# Fitting a nanobody to the surface of Thiaminase-2

How does a binder cover oily side chains without stranding the charges beside them? This largely helical site on Thiaminase-2 from Actinomycetes mixes aromatic rings and prolines with acidic and basic residues, and a 116-residue nanobody has to accommodate them all. Every structure and change in binding described here is predicted, not measured.

Target sequence: MSLSERLHTVGRPLVDEQLAHPTVAGIAGGDLDERTFASWLEQDYLYLLDYVRVFARLAWQAPPAHLESLIDLAHSTLHEELELHRSLSAEFGADLDGASKGPVCRAYTSWLIAAAADYGEGLAAVYPCMWGYSTLGAELAERAAAAGPRYRRWIETYSDPGFAELTRHVAGMLEESGVDPERAEELFLQGMRFEVDFWTVPE

Starting nanobody: QVQLVESGGGLVQPGGRLRLSCAASGFTFDYVNMQWYRQSPGTERELVAAIIISVDFTDYGDSVKGRFTISRDNAKTTVYLEMNSLKPEDTATYYCSALYKSEYYWGRGTQVTVSS

Here is the predicted structure of the unmutated complex.
Amino acid sequence: MSLSERLHTVGRPLVDEQLAHPTVAGIAGGDLDERTFASWLEQDYLYLLDYVRVFARLAWQAPPAHLESLIDLAHSTLHEELELHRSLSAEFGADLDGASKGPVCRAYTSWLIAAAADYGEGLAAVYPCMWGYSTLGAELAERAAAAGPRYRRWIETYSDPGFAELTRHVAGMLEESGVDPERAEELFLQGMRFEVDFWTVPE
Amino acid sequence: QVQLVESGGGLVQPGGRLRLSCAASGFTFDYVNMQWYRQSPGTERELVAAIIISVDFTDYGDSVKGRFTISRDNAKTTVYLEMNSLKPEDTATYYCSALYKSEYYWGRGTQVTVSS
């Protein structure tokens, strides 16, 4: 069993937990309270700013074979994913400039930055977000006929085959990193738990 | 029913120490994230410390890092905030909060006053 297959096996229950989370169920049904989604966009925007920094820190450490991919990840997060959040924020009335991190966002971003001190461990720490959202997006796309147009753009972003391919590419880099498999699993499960908790916006 | 009860607040001189407790009941303690917030009159509530039990990770606000320590005692279902080198700026009502089953719960707060 490859490292990525091992991680996906242990991570699947946490994807299922996300699918059952009231916020995600609300996106899937198209009936999520818009203020809740706006609050989530605020937290995720703040998260993604640090996620870009984490990719840059990993790029600094990357072997030549991985360098281009990590630069591309930092670039696409900065210029594509953050732009999606700005656009959706205008639609849903989120205040990206006025927002501050809630406790989960603070802990998650601090944990990611700390993990990125080691290349292989940093890859294991960023992987839950990519794999989790790619898997979640694919599941939600199958439900999207019921979702209506309100959240369709968000769902389509993460269900896109290009994102799934990017996620598989990161899994390959993780397998090539030489990270201790037991340590990678520990970090992966910690990140997956952060992903579940992140869906509960701060009050 | 979920309950959070803070204790250990009081009046202390600058440079002093206090230990706050948050006794928790009504949920499975091993699967809850716990936080300490504080609020002074006329200000927004500020995160002081968090313990993310699910990943065994702690986090602190910048103004208290190095001076405050969050910890837990599973047998007593209690989270602590050890407060050292207290300053007048630390004067506030301190609230315990829990993230459990997709909801945040709050205690009533305990007052900490740092003054000579």

Numbering is sequential along each chain and follows no antibody scheme. Each candidate makes substitutions in the best design so far and is compared with it. Only improvements are carried forward.

## 1. Ile52→Asp and Phe57→Thr

In the binder's CDR2 loop, Ile52 touches target Ala107 and Phe194, while Phe57 lies against target Ala107, Ser110 and Trp111. Do these substitutions make a weaker binder?

Prediction: Yes, far weaker. The candidate cannot be placed reliably on the target. Burying a charge beside Phe194 could be costly, but the two effects cannot be separated.

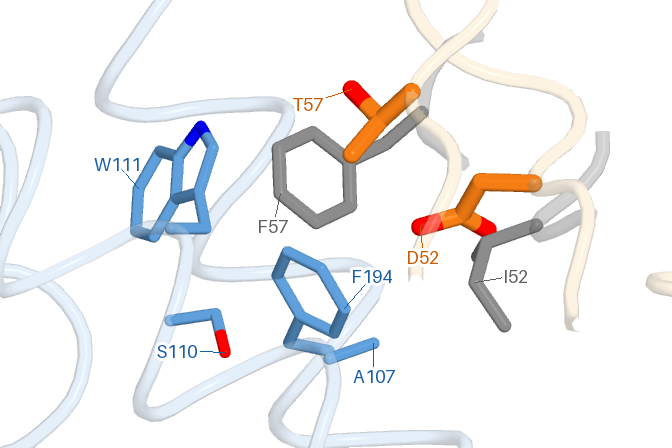
Ile52→Asp and Phe57→Thr overlaid on the earlier pose, with old side chains gray, new ones orange, and target Ala107, Ser110, Trp111 and Phe194 blue. Only one of the repeated predictions is pictured each time, with dashes for its possible hydrogen bonds; the text counts only contacts that most of the models share.

## 2. Ser54→Glu and Asp59→Tyr

Also in CDR2, Ser54 grazes target Arg193 and Asp197, and Asp59 forms a salt bridge with target Arg106. Is binding better after these substitutions, or not?

Prediction: Not. It is much worse, and no dependable arrangement emerges. Tyrosine cannot supply the charge that pairs with Arg106, a plausible cause, though the glutamate may contribute.

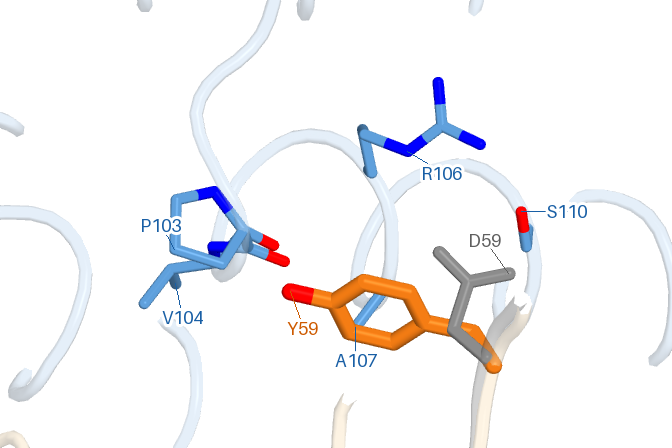
Asp59→Tyr overlaid on the earlier pose, near target Pro103, Arg106 and Ser110.

## 3. Asp59→Trp

This time the binder's partner for target Arg106 changes alone. Tighter or looser binding?

Prediction: Looser. Where the tryptophan would sit is uncertain, but the result suggests that a large aromatic ring cannot make up for the salt bridge.

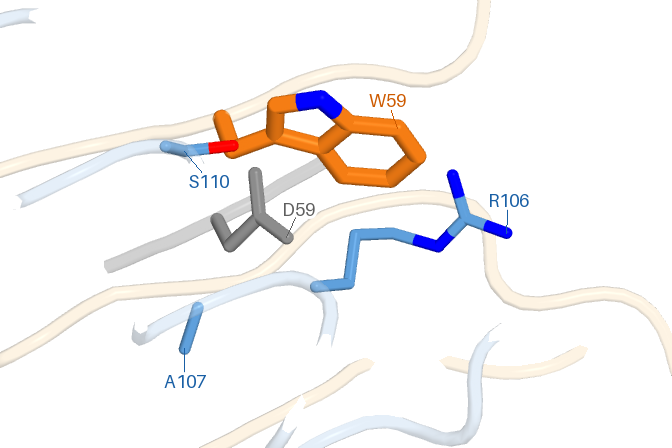
Asp59→Trp with target Arg106, Ala107 and Ser110.

## 4. Asp59→Ala and Ser102→Leu

Binder Asp59 pairs with target Arg106, while Ser102 in CDR3 touches and hydrogen-bonds to target His21. Do these substitutions reduce binding?

Prediction: Yes, sharply, leaving no clear binding geometry. Neither new side chain can form a salt bridge or hydrogen bond, so either could be responsible.

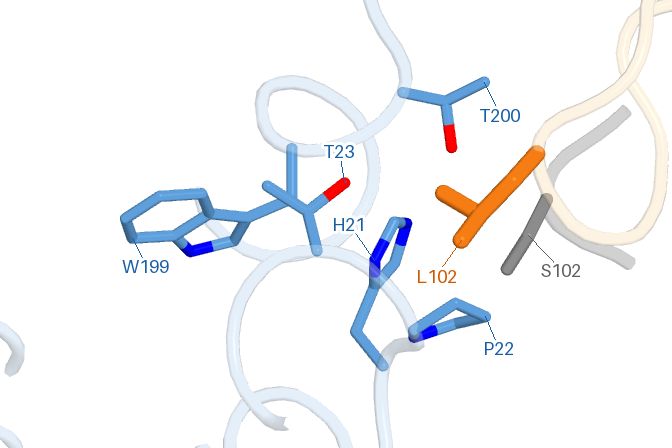
Ser102→Leu overlaid on the earlier pose, near target His21, Pro22 and Thr200.

## 5. Asn33→Arg and Phe57→Val

Asn33 in CDR1 hydrogen-bonds to target Asp197, and binder Phe57 covers target Ala107, Ser110 and Trp111. What verdict would you give this pair?

Prediction: Unfavourable; binding drops steeply, and the new contacts are unresolved. Arginine might be too long despite its complementary charge, or branched valine might fit poorly.

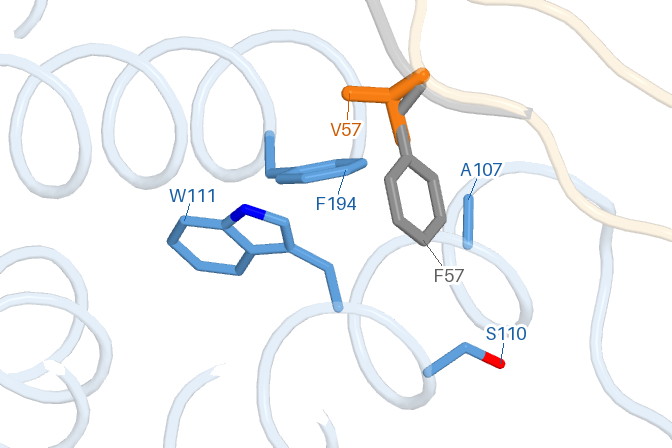
Phe57→Val overlaid on the earlier pose, near target Ala107, Ser110, Trp111 and Phe194.

## 6. Glu103→Lys

Glu103 in CDR3 only brushes target Thr200. True or false: reversing its charge would favour binding.

Prediction: True, and this becomes the best design so far. The lysine has no lasting contact with the target. It may simply suit the charge of a site containing target Asp197 and Glu203.

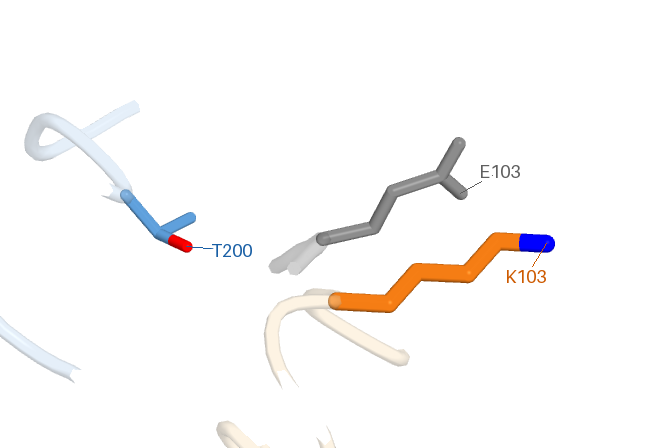
Glu103→Lys with target Thr200.

## 7. Leu99→His and Ser102→Phe

In CDR3, Leu99 rests against target Asp197 and Thr200. Binder Ser102 now touches target His21 and makes a backbone hydrogen bond to Thr200. Does introducing two rings weaken the binder?

Prediction: Yes, greatly. No trustworthy placement is found. Either ring could crowd the place where the loop meets the target.

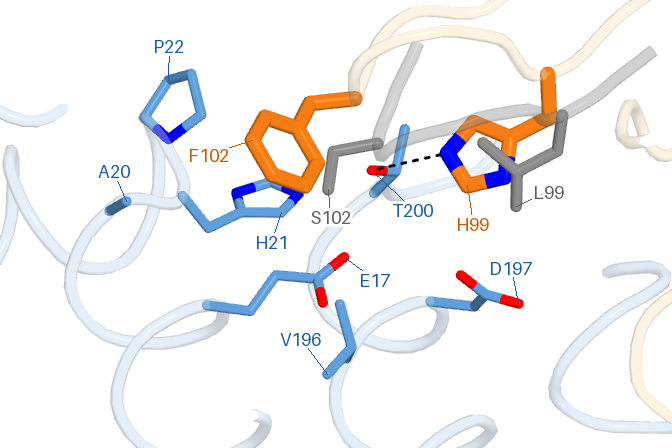
Leu99→His and Ser102→Phe with target His21, Pro22, Asp197 and Thr200.

## 8. Tyr31→Phe and Asp59→Tyr

Tyr31 in CDR1 leans on target Arg193, and binder Asp59 still pairs with target Arg106. Is binding better afterwards, or not?

Prediction: Not. It is far worse, with the geometry in doubt. Losing the salt bridge is the likelier cause, given candidate 3, though removing the hydroxyl from Tyr31 may also matter.

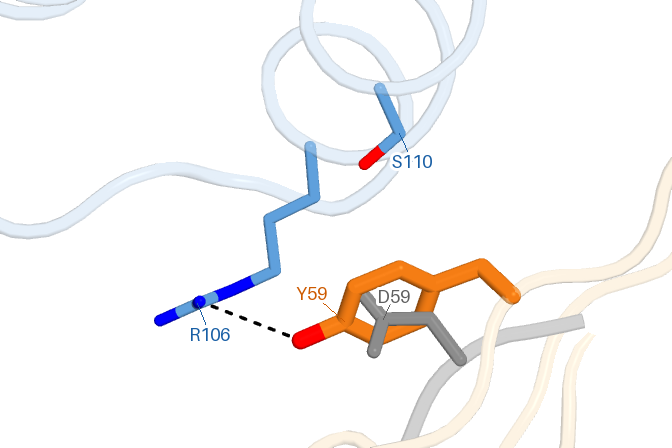
Asp59→Tyr with target Arg106 and Ser110.

## 9. Val55→Tyr and Leu99→Lys

Val55 in CDR2 touches target Gln190, and binder Leu99 meets target Asp197 and Thr200. Tighter or looser?

Prediction: Much looser, with no convincing fit. Lysine near an aspartate looks attractive, but leucine's compact, nonpolar shape may matter more. Tyrosine could also be too bulky.

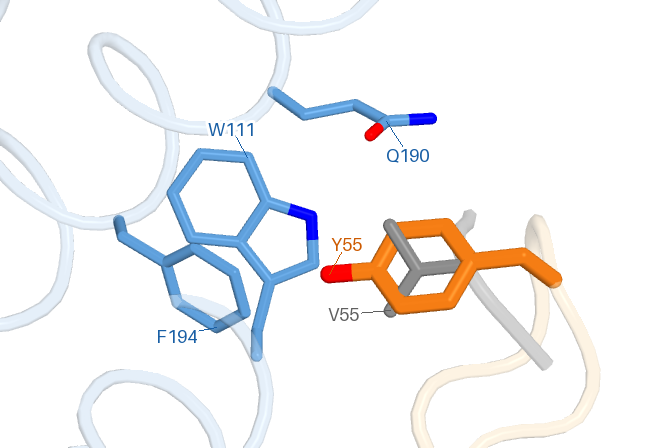
Val55→Tyr overlaid on the earlier pose, near target Trp111, Gln190 and Phe194.

## 10. Tyr31→Asn

Binder Tyr31 lies against target Arg193. Does exchanging its ring for a small amide reduce binding?

Prediction: No, it increases it, so Asn31 joins Lys103 in the best design so far. The asparagine finds no stable partner on the target. The ring seems dispensable, but the contacts do not explain the gain.

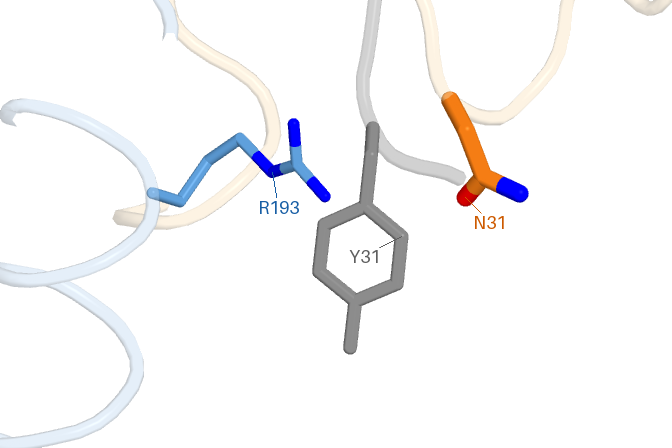
Tyr31→Asn with target Arg193.

## 11. Val55→Ile

Binder Val55 now nestles among target Trp111, Gln190 and Phe194. What is your verdict on one extra carbon?

Prediction: Neutral; binding is about flat, and valine stays. Isoleucine keeps only the Gln190 contact, and binder Ser102 stops resting on target His21. These shifts apparently cost little overall.

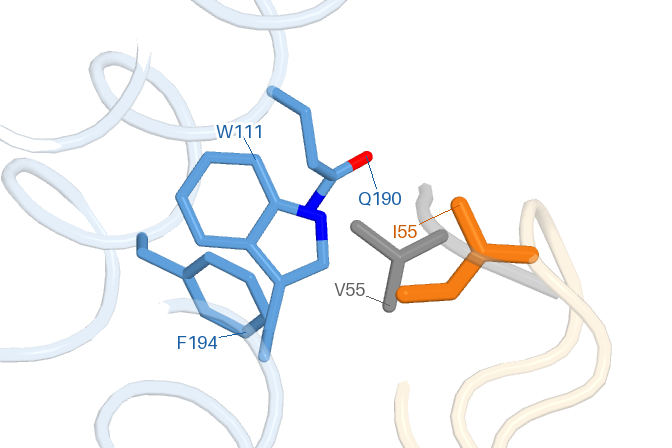
Val55→Ile with target Trp111, Gln190 and Phe194.

## 12. Ser54→His and Asp59→Gly

Binder Ser54 touches target Arg193, while Asp59 lies against target Arg106 in their salt bridge. True or false: these substitutions would favour binding.

Prediction: False; they would strongly disfavour it. Histidine still touches Arg193, but glycine loses hold of the target. That points again to the salt bridge, without clearing histidine of blame.

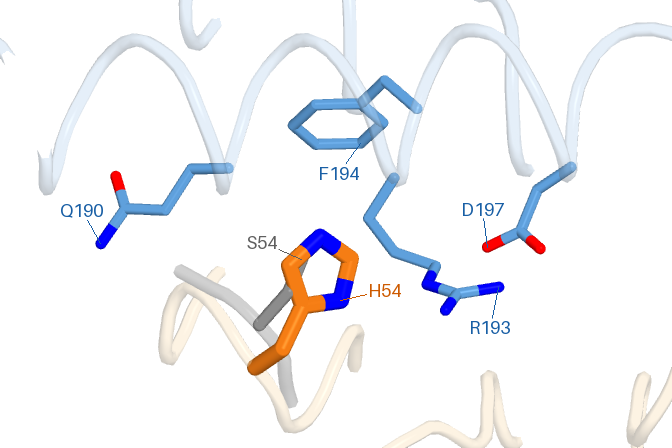
Ser54→His with target Gln190, Arg193, Phe194 and Asp197.

## 13. Lys101→Asn and Ser102→Asn

In CDR3, Lys101 has no persistent target contact, while Ser102 touches target His21 and makes its backbone hydrogen bond to target Thr200. Is binding better with two asparagines, or not?

Prediction: Better, yes, and both are kept. Asn102 preserves those contacts and also reaches target Pro22, while Asn101 remains unengaged. Binder Tyr104 trades target Glu203 for Val201. The broader contact at position 102 may help, but neither substitution is isolated.

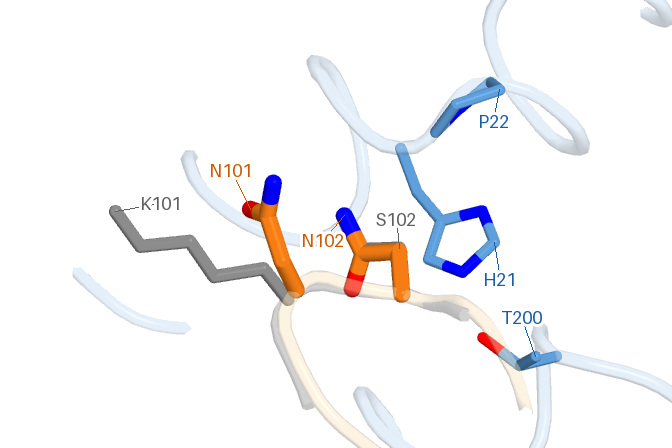
Lys101→Asn and Ser102→Asn with target His21, Pro22 and Thr200.

## 14. Asn102→Thr

Binder Asn102 sits against target His21 and Pro22, with a backbone hydrogen bond to Thr200. Tighter or looser with threonine?

Prediction: Neither, really, so asparagine stays. Threonine makes the same contacts, suggesting that modest size matters more here than the amide itself.

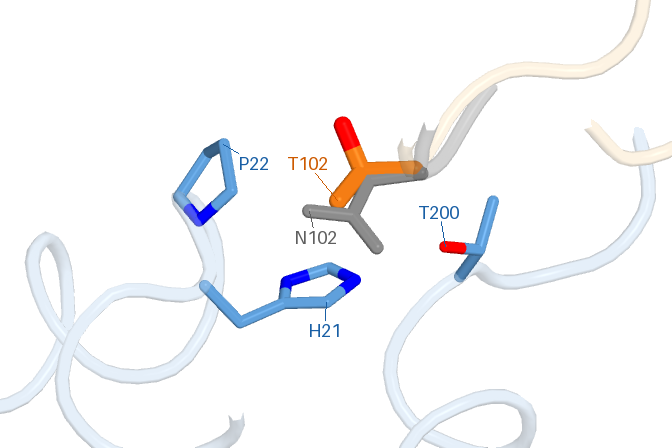
Asn102→Thr with target His21, Pro22 and Thr200.

## 15. Asn33→Ile and Asn102→Ser

Binder Asn33 now only skims target Asp197, while Asn102 engages target His21, Pro22 and Thr200. Does this pair reduce binding?

Prediction: Yes, severely. Isoleucine touches target Phe194, and serine retains only the backbone bond. CDR2 gains some contacts, but its Val55 leaves target Trp111 and Phe194. Both a nonpolar group near Asp197 and the lost packing at position 102 could contribute.

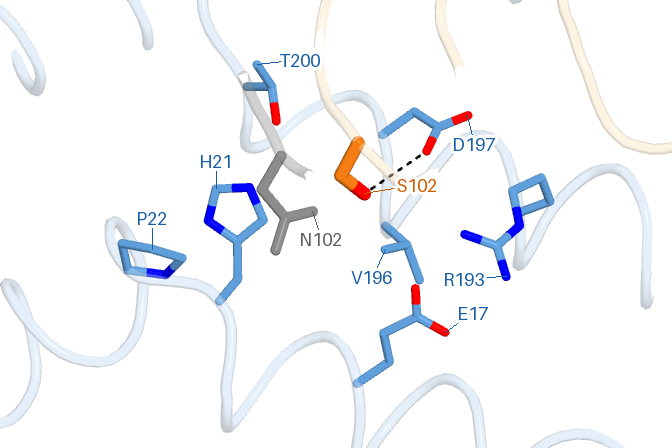
Asn102→Ser with target His21, Pro22, Asp197 and Thr200.

## 16. Tyr104→Lys

Tyr104 in CDR3 spreads across target Pro103, Thr200, Val201 and Pro202. How would you judge lysine here?

Prediction: Neutral; binding hardly moves, and tyrosine stays. Lysine forms a salt bridge with target Glu203. Among other shifts, binder Ser54 gains a hydrogen bond to target Gln190, while binder Tyr60 loses its backbone bond to target Arg106. Gains and losses seem to cancel.

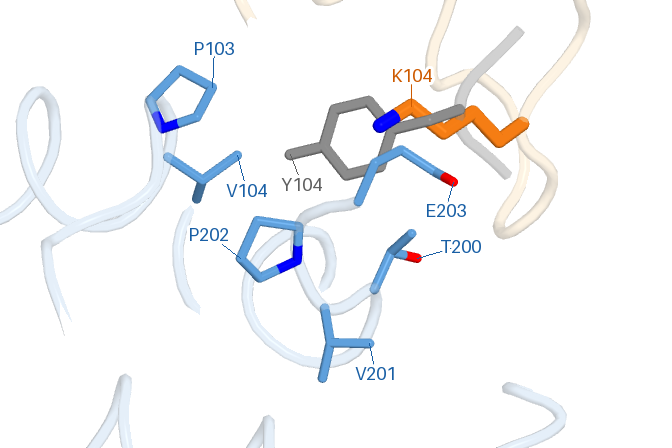
Tyr104→Lys with target Pro103, Thr200, Val201, Pro202 and Glu203.

## 17. Asn33→Asp

Binder Asn33 is in marginal contact with target Asp197. Does an acid here make a weaker binder?

Prediction: No, binding is essentially unchanged, and asparagine is retained. Two negative charges now sit close together, and the contacts do not show why this is tolerated. Keeping asparagine's size and shape may help.

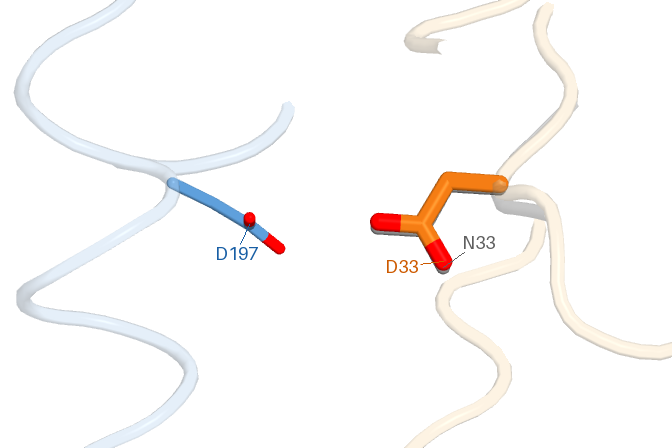
Asn33→Asp with target Asp197.

## 18. Val55→Ile and Phe57→Gln

Binder Val55 touches target Trp111, Gln190 and Phe194, while Phe57 rests on target Ala107 and Ser110. True or false: these substitutions would favour binding.

Prediction: True, by a large margin, and both are kept. Gln57 hydrogen-bonds to the backbone of Ala107, and Ile55 touches Gln190. Binder Ser54 gains a hydrogen bond to Gln190, and Tyr104 moves from target Val201 back to Glu203. Isoleucine alone is neutral in candidate 11, so glutamine's flexible reach to the backbone is a plausible explanation, although the two may act together.

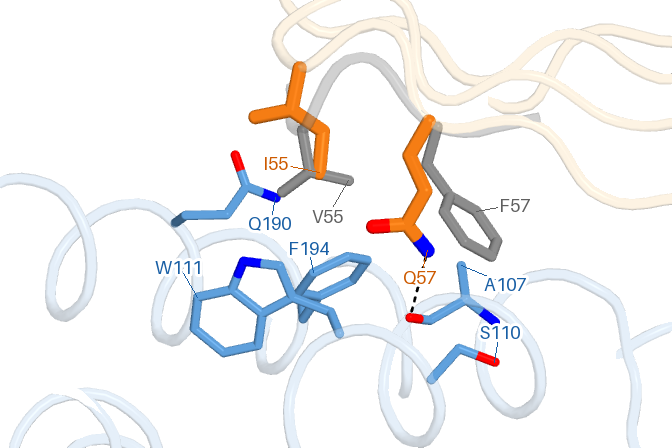
Val55→Ile and Phe57→Gln with target Ala107, Ser110, Trp111, Gln190 and Phe194.

## What this target wants

Candidate 18 is the best overall, predicted to bind far better than the starting nanobody through a confidently modelled interface. It carries Tyr31→Asn, Val55→Ile, Phe57→Gln, Lys101→Asn, Ser102→Asn and Glu103→Lys.

Final nanobody: QVQLVESGGGLVQPGGRLRLSCAASGFTFDNVNMQWYRQSPGTERELVAAIIISIDQTDYGDSVKGRFTISRDNAKTTVYLEMNSLKPEDTATYYCSALYNNKYYWGRGTQVTVSS

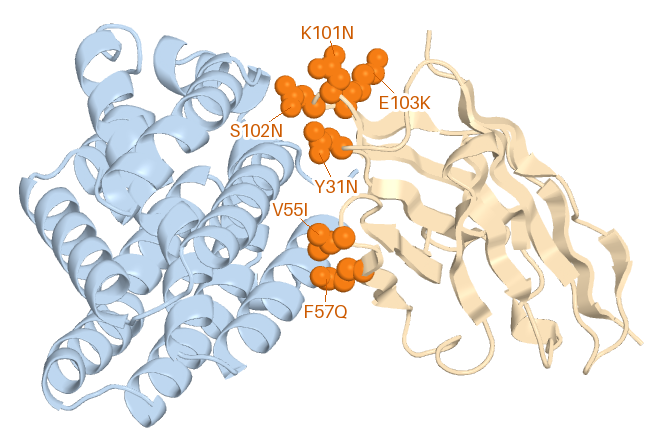
The final complex, with the target pale blue, the binder pale orange and the substituted side chains as orange spheres.

The predictions most consistently favour aspartate at binder position 59, paired with target Arg106. Elsewhere in CDR2, they favour nonpolar Ile52 against target Ala107 and Phe194, Ser54 and Ile55 beside target Gln190, and a hydrogen-bonding glutamine at 57. In CDR3, they favour Leu99 against target Asp197 and Thr200, and a compact polar residue, asparagine or threonine, at 102. Binder position 33 accepts asparagine or aspartate, and 104 accepts tyrosine or lysine. At the margins, Asn31 and Lys103 improve predicted binding without lasting contacts. Binder Gln35, Leu47, Tyr60 and Trp106 also support the interface, but their preferences are untested.

Above all, the predictions argue against removing the acid at binder position 59. With less certainty, because these substitutions come only in pairs, they also discourage a charge at 52, glutamate or histidine at 54, tyrosine at 55, short branched residues at 57, arginine or isoleucine at 33, histidine or lysine at 99, and large nonpolar side chains at 102.